Scientist: The target is a RelE/ParE family toxin from an actinomycete type II toxin-antitoxin system. Its site combines an N-terminal strand, nearby helices and part of a sheet with an adjoining loop.

The target sequence is: MADVRFDSEPYVVYTELEKRVSSDLLAGIDDALDLLEEDPGDARVRRRSFRDGLWGIPVRDRIDDWLIVWEFHDTMPDAVVIRYLGTDPFA

The starting antibody Fv is: VH: QVQLVQSGAEVKKPGASVKVSCKASGYTDSFRTITWVRQAPGQGLEWMGWINAYSGTTNYAQRLQGRVTMTTDTSTSTAYMELRSLRSDDTAVYYCARIDGFIYKPGRLPFDPWGQGTLVTVSS VL: DIQMTQSPSSLSASVGDRVTITCRASQSINNRLNWYQQKPGKAPKLLISAASILQSGVPSRFSGSGSGTDFTLTISSLQPDDFATYYCQQLYSLPYTFGQGTKLEIK

In silico complex, binder last:
């Protein structure tokens, strides 16, 4: 089990999503974050690779796909940090 | 093990500016957000804003927008808060505090230290 | 802005008492609430995050509960070291506002 944490910008995005009427997008994000919490080595949370140890998790939405970008915490080996949560700039 | 050490007390006149420093020791600067909070004498805590040292992004309380600037210097592991056009009601103790991520679910939380506070007195 | 209202504003209690402090948000903040302890002349100290998560090194007599708009901080058996001012803070909507504080005094 990993300790999943948001950087400040993705945290604001996540709490803004929580304020909306429930949606498949937030459920998909929660499912992805739950997988990441369970096993950061799972291929489903490493579907994209970026430089310097950054990993991407695509999340389907009706109009625009979303992306979660994460990395391991620099000093806590059991922790991961969400660096980006938003629409997929590569889609 | 991370400590935040702030610059010393300051006395300023109305209309001046103040720049408070917050230096982290015993830590790399690869991931942190520095929050600034102030407390007027005998009053409660007021959130001023934050700076993300990773991204450089800032967010300021609307009441302070236009008068405050928060910066970091990663080479010295130091965050700065500058408040301009000082008024007497800016007299307060100014604190910095580190946020090492916002939790998704219950888990182990890192130590989230506060600086010791910097008294800024604004008087004629 | 989300308003955070603490009750009571102050209270007196004896060593060994069970103390409950409440915090009410003007709208739902889910579980995004911190509790802090502050002693005179000192920086605030984080006690509880996410409404109920006890911070490392904080005595187990402290506990937090609640979700949505109504939150409580409980000290199960008050000790001399516990008299201080206590603040809640919401971390759900910017700006991340604090409650006005609850001053806990020894009787």
């Amino acid at each position: 089990m990993a300790d999943v944490r948001f950087d400040s910008e993705p945290y604001v995005v996540y709490t803004e999503l929580e304020k909306r009427v429930s949606s498949d997008l937030l459920a998909g994000i929660d499912d992805a974050l739950d997988l990441l919490e369970e096993d950061p080595g799972d291929a489903r949370v490493r579907r994209r690779s970026f430089r310097d140890g950054l990993w991407g998790i695509p999340v389907r939405d009706r109009i625009d796909d979303w992306l979660i970008v994460w990395e391991f915490h620099d000093t806590m080996p059991d922790a991961v940090v969400i660096r980006y949560l938003g629409t997929d700039p590569f889609a | 093990q991370v400590q935040l050490v702030q610059s010393g007390a300051e006395v300023k006149k109305p209309g001046a500016s103040v720049k408070v420093s917050c230096k982290a020791s015993g830590y790399t600067d690869s991931f942190r957000t520095i929050t600034w909070v102030r407390q007027a004498p005998g009053q409660g805590l007021e959130w001023m804003g934050w700076i993300n040292a990773y991204s450089g992004t800032t967010n300021y309380a609307q009441r302070l927008q236009g008068r405050v600037t928060m910066t970091t210097d990663t080479s010295t592991s130091t965050a700065y808060m500058e408040l301009r056009s000082l008024r007497s009601d800016d007299t307060a103790v100014y604190y910095c505090a580190r946020i090492d991520g916002f939790i998704y679910k219950p888990g182990r939380l890192p130590f989230d230290p506060w600086g010791q506070g910097t008294l800024v007195t604004v008087s004629s | 802005d989300i308003q955070m209202t603490q009750s009571p504003s102050s209270l007196s209690a004896s060593v060994g008492d069970r103390v409950t402090i409440t915090c009410r948000a003007s709208q739902s903040i889910n579980n995004r609430l911190n509790w802090y302890q502050q002693k005179p002349g000192k920086a605030p100290k984080l006690l509880i995050s996410a409404a109920s998560i006890l911070q490392s090194g904080v005595p187990s007599r402290f506990s937090g509960s609640g979700s949505g708009t109504d939150f409580t901080l409980t000290i199960s058996s008050l000790q001399p070291d516990d008299f201080a001012t206590y603040y809640c803070q919401q971390l759900y909507s910017l700006p991340y506002t604090f409650g006005q504080g609850t001053k806990l005094e020894i009787k």

Colleague: All structures and binding changes here come from computation, with no lab measurements. Numbering runs sequentially along each chain. HC and LC mark the antibody's heavy and light chains, and residues without either label belong to the target. Each step is compared with the reference, the best design so far.

Scientist: What does Y to H at LC position 92 do?

Colleague: It is expected to reduce affinity. In CDR-L3, tyrosine rests against helix residues T15 and K19. Histidine's backbone hydrogen-bonds to T15, but the smaller ring loses that packing, which may contribute.

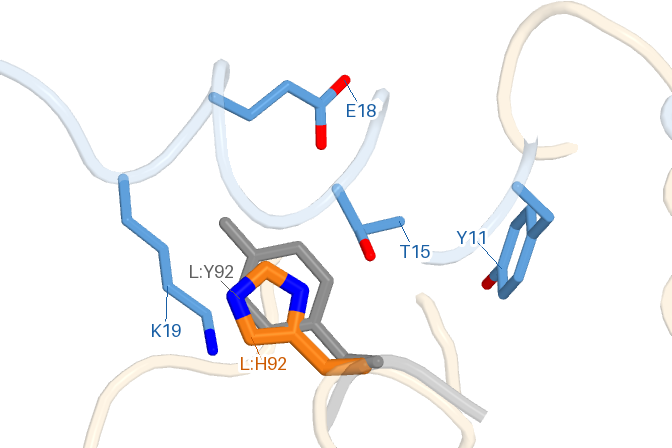
LC Y to H at position 92 near Y11, T15, E18 and K19, with the old side chain gray, the new one orange and target residues blue. The close-ups each come from a single predicted structure, whose polar contacts are dashed; the description keeps to bonds found in a majority of the models.

Scientist: And R to Y at HC position 32?

Colleague: The predicted effect is positive, so this becomes the reference. Neither side chain holds a steady target contact, suggesting an indirect effect through CDR-H1. HC D29 gains packing on H73 and a hydrogen bond to T75, while HC D100 stops packing on H73.

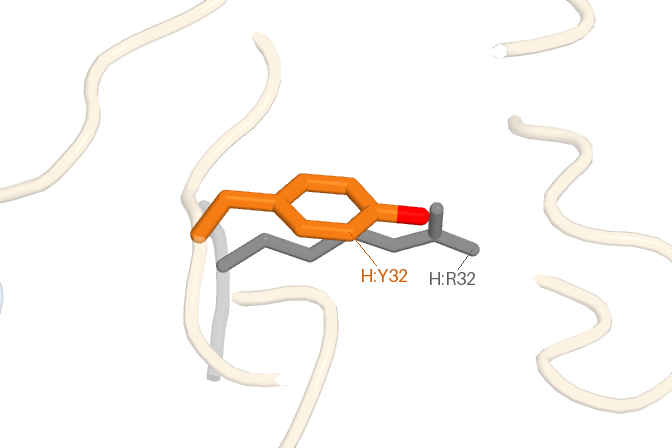
HC R to Y at position 32, with no target residue close enough to draw.

Scientist: What about Y to T at HC position 27, with F to Y at HC 31?

Colleague: Predicted affinity is essentially unchanged. HC 27 gives up only a glancing contact with T75. At HC 31, tyrosine keeps phenylalanine's packing on D74 and R83, extends it to E71, H73 and V81, and hydrogen-bonds to E71. Losses elsewhere, including HC D100's salt bridge to R5, may offset this.

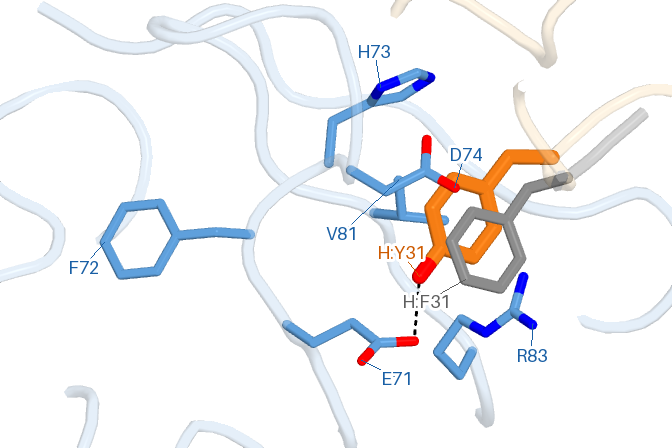
HC F to Y at position 31 near E71, H73, D74, V81 and R83.

Scientist: Suppose HC positions 102 and 104 change from F and Y to R?

Colleague: The modelled interaction gets much weaker. These CDR-H3 aromatics pair backbone to backbone with F6 and V4, respectively, and between them cover F6, Y11 and Y14. HC R102 merely brushes R5. HC R104 forms salt bridges with D30, D34 and E37, but the backbone pairing disappears and the binder shifts. Matching charges apparently cannot replace that fit.

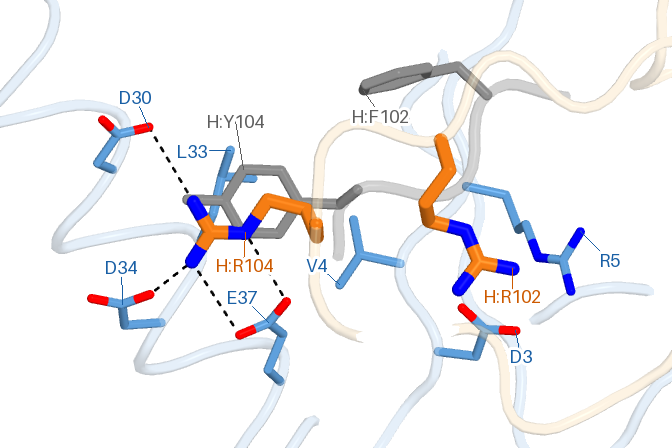
HC F to R at position 102 and Y to R at 104 near V4, R5, D30, D34 and E37.

Scientist: How does F to S at HC position 31 fare?

Colleague: The predicted effect is neutral. Serine trades the packing on D74 and R83 for a hydrogen bond to R83, so this polar patch seems not to require a ring.

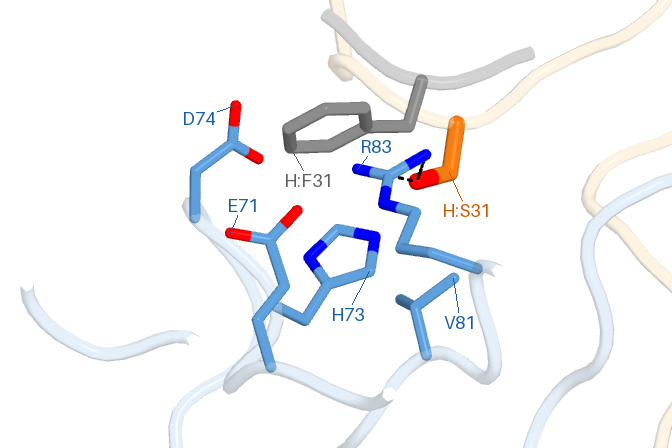
HC F to S at position 31 near D74 and R83.

Scientist: Take G to L at HC position 101, with Y to W at HC 104.

Colleague: That is a better predicted binder, and the new reference. Glycine only grazes F6, whereas leucine lies against R5, F6, D7 and V81. Tryptophan keeps the backbone pairing with V4 and the packing on V4, F6, Y14 and L33. It swaps tyrosine's hydrogen bonds to D30 and D34 for packing there, and hydrogen-bonds to Y14. Burying more nonpolar surface plausibly helps, though either substitution could be responsible.

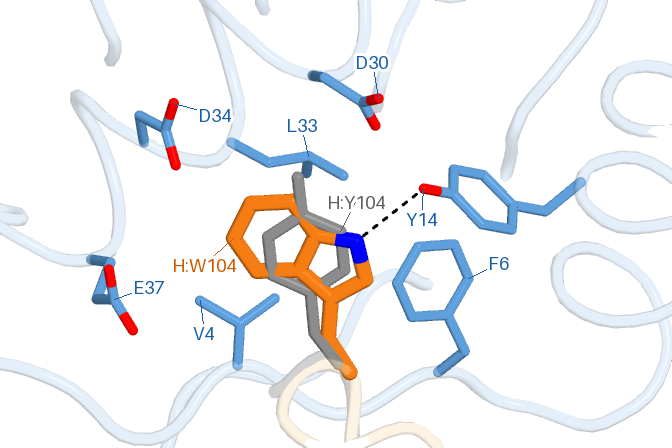
HC Y to W at position 104 near V4, F6, Y14, D30, L33 and D34.

Scientist: What happens with Y to R at HC position 54?

Colleague: The modelled interaction holds steady. This CDR-H2 residue packs on R83 either way. Arginine brings like charges together, with no evident net cost.

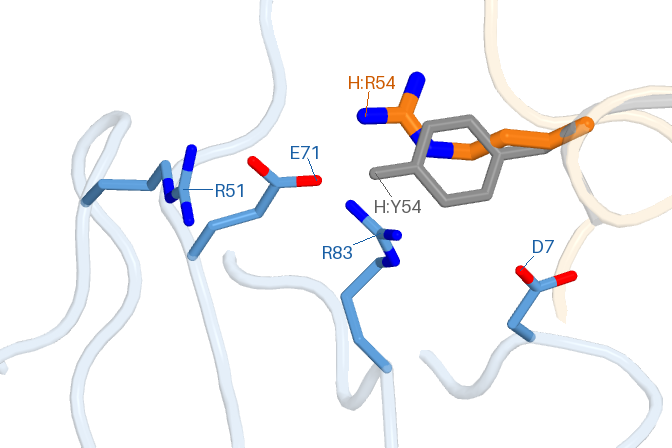
HC Y to R at position 54 near E71 and R83.

Scientist: And that same HC substitution with N to R at LC position 30?

Colleague: Expected affinity stays about level. HC R54 now forms a salt bridge with E71, though it remains beside R83. In CDR-L1, arginine packs on E18, which asparagine scarcely reaches. The added contacts bring no clear benefit.

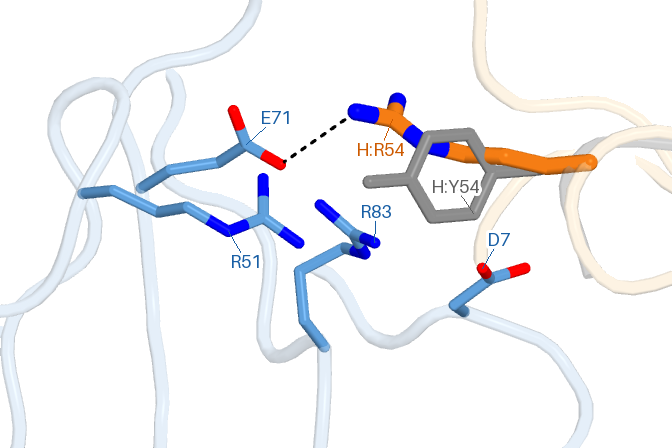
HC Y to R at position 54, from the paired substitution, near E71 and R83.

Scientist: Consider D to S at HC position 29, with F to L at HC 102.

Colleague: The predicted effect is negative. Serine replaces an unfavorable charge pairing with D74 by a hydrogen bond. Leucine retains the backbone pairing with F6 and the packing on F6 and Y11. These contacts don't explain the decline. Leucine may fit those aromatics less well than phenylalanine, but neither substitution is isolated.

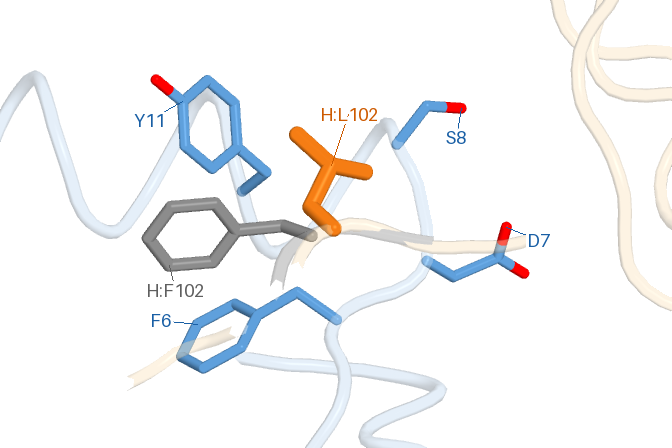
HC F to L at position 102 near F6 and Y11.

Scientist: What of Y to R at LC position 92, with L to A at LC 94?

Colleague: This is a much poorer predicted binder. Arginine makes a backbone hydrogen bond to T15 but loses tyrosine's packing on T15, E18 and K19. Alanine falls short of V12, which leucine covers, and HC N52 loses E9. Loosening several helix contacts together may be the cause.

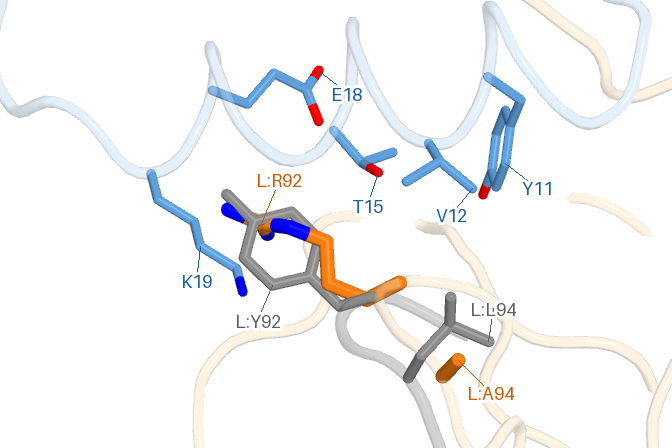
LC Y to R at position 92 and L to A at 94 near V12, T15, E18 and K19.

Scientist: How about I to N at HC position 103, with P to T at HC 106?

Colleague: The pair is expected to enhance affinity, and the reference takes on both. Asparagine packs on R5 as isoleucine does, and HC 106 has no stable contact in either form. HC W104 gains packing on E37, while HC K105 loses its salt bridge to D34. The loop may settle differently, but the contacts leave the reason unclear.

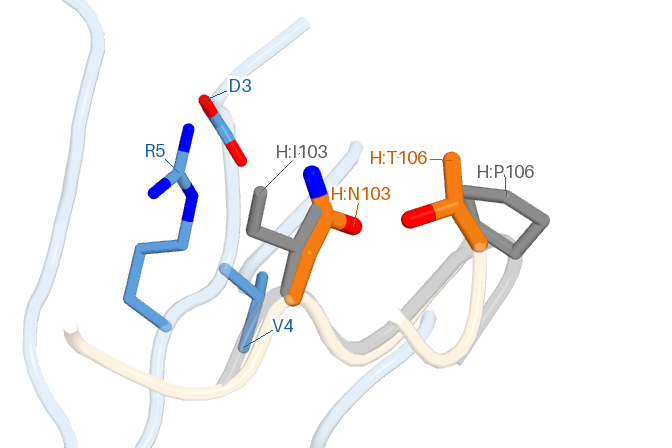
HC I to N at position 103 and P to T at 106 near D3, V4 and R5.

Scientist: What if T at HC position 33 and W at HC 50 both become L?

Colleague: Predicted binding hardly moves. HC 33 still packs on S8 but loses its hydrogen bond, and HC 50 lets go of S8 and V12. New interactions of HC D100 and HC L101 with R5 may compensate.

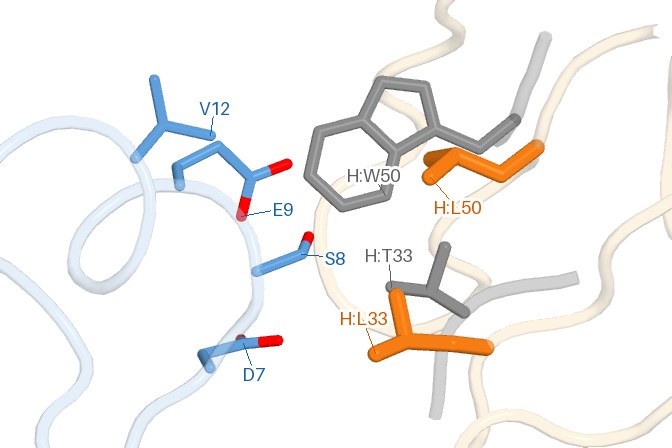
HC T to L at position 33 and W to L at 50 near S8 and V12.

Scientist: Does S to F at HC position 30 matter?

Colleague: The predicted effect is negligible. Serine only skims D74, and phenylalanine only skims D74 and R83, so the extra bulk finds little to hold.

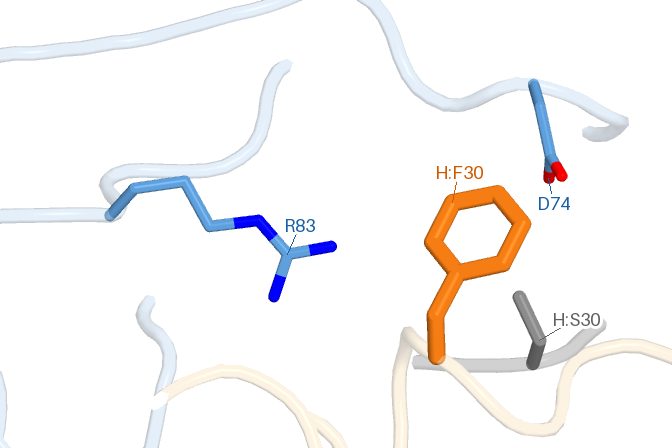
HC S to F at position 30 near D74 and R83.

Scientist: And L to I at HC position 109, with Y to K at LC 92?

Colleague: The modelled interaction is about as strong as before. Both HC side chains pack on Y11. Lysine keeps tyrosine's packing and backbone hydrogen bond at T15 while losing E18 and K19. Histidine and arginine both lose the T15 packing, so it may matter more than the ring itself.

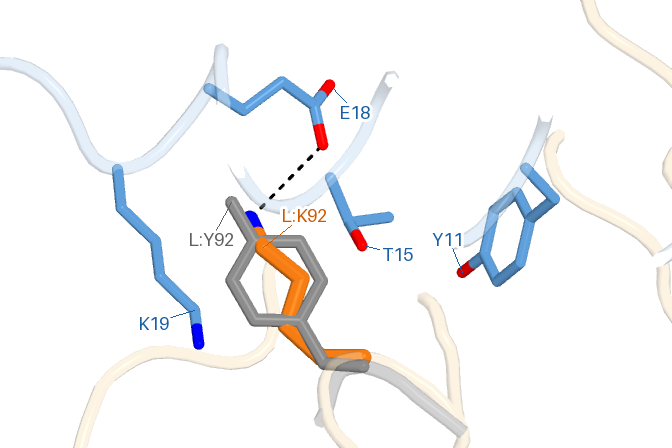
LC Y to K at position 92 near T15, E18 and K19.

Scientist: What comes of T to N at HC position 28?

Colleague: Expected affinity is much the same, consistent with neither residue making a lasting target contact.

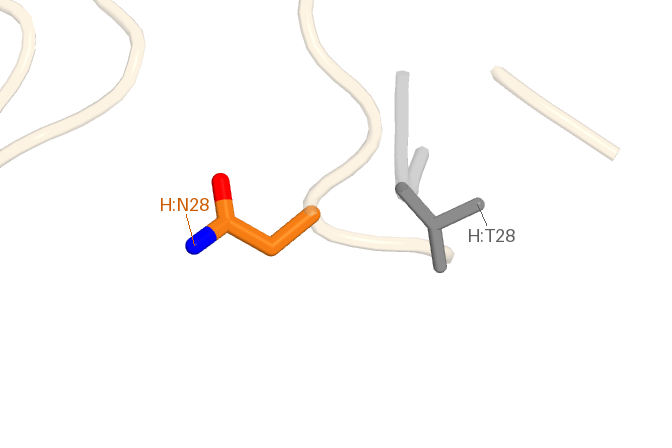
HC T to N at position 28, with the old binder overlaid on the new pose and no target residue close enough to draw.

Scientist: And T to S at HC position 57, with L to G at LC 94?

Colleague: The predicted effect is again neutral. Serine preserves threonine's hydrogen bond and packing with E9. Glycine abandons V12, so losing that contact alone probably doesn't explain the earlier large drop. LC Y92 also stops packing on T15, so even that contact seems dispensable in some settings.

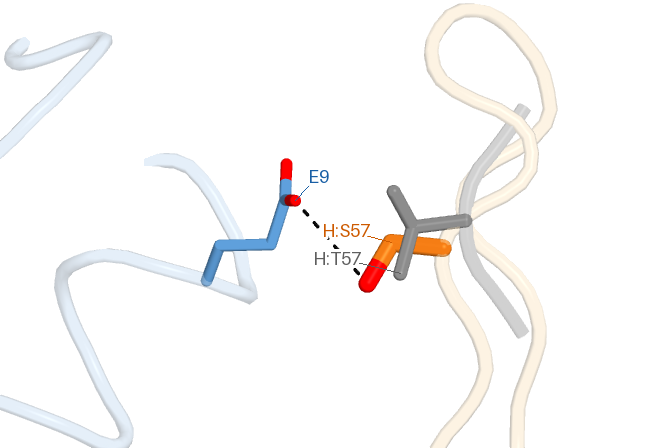
HC T to S at position 57 near E9.

Scientist: Which design comes out best overall?

Colleague: The one carrying HC Y32, HC L101, HC N103, HC W104 and HC T106. It is a far better predicted binder than the start, with a confidently modelled interface.

Its sequence is: VH: QVQLVQSGAEVKKPGASVKVSCKASGYTDSFYTITWVRQAPGQGLEWMGWINAYSGTTNYAQRLQGRVTMTTDTSTSTAYMELRSLRSDDTAVYYCARIDLFNWKTGRLPFDPWGQGTLVTVSS VL: DIQMTQSPSSLSASVGDRVTITCRASQSINNRLNWYQQKPGKAPKLLISAASILQSGVPSRFSGSGSGTDFTLTISSLQPDDFATYYCQQLYSLPYTFGQGTKLEIK

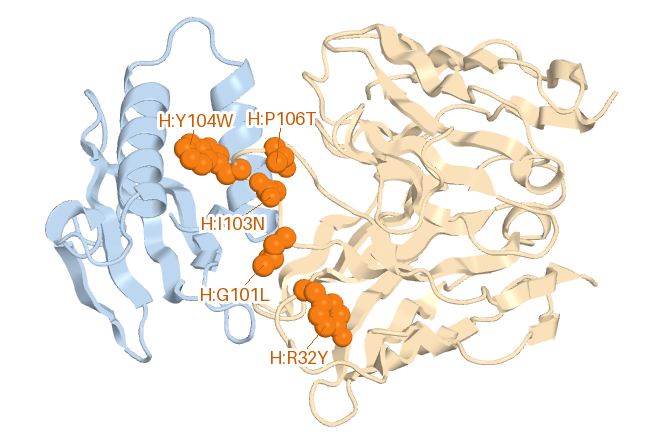
The final complex, with the target pale blue, the binder pale orange and side chains that differ from the start as orange spheres.

Scientist: So what does this target want from a binder?

Colleague: The predictions favor a CDR-H3 that pairs with the backbone of V4 and F6 and covers the surrounding nonpolar surface. That means leucine at HC 101 together with tryptophan at HC 104, and phenylalanine at HC 102 against F6 and Y11. They also favor tyrosine at HC 32, and asparagine at HC 103 together with threonine at HC 106, perhaps for loop shape.

Around that core, the best model has polar CDR-H2 residues hydrogen-bonding to D7, S8 and E9, with salt bridges from HC K105 to E37 and LC R32 to E18. Tyrosine is the safest predicted choice at LC 92, while HC 28, 30, 31 and 54 tolerate the changes tried. The predictions argue against swapping both central aromatics for arginine, pairing HC S29 with HC L102, using histidine at LC 92, or combining LC R92 with LC A94.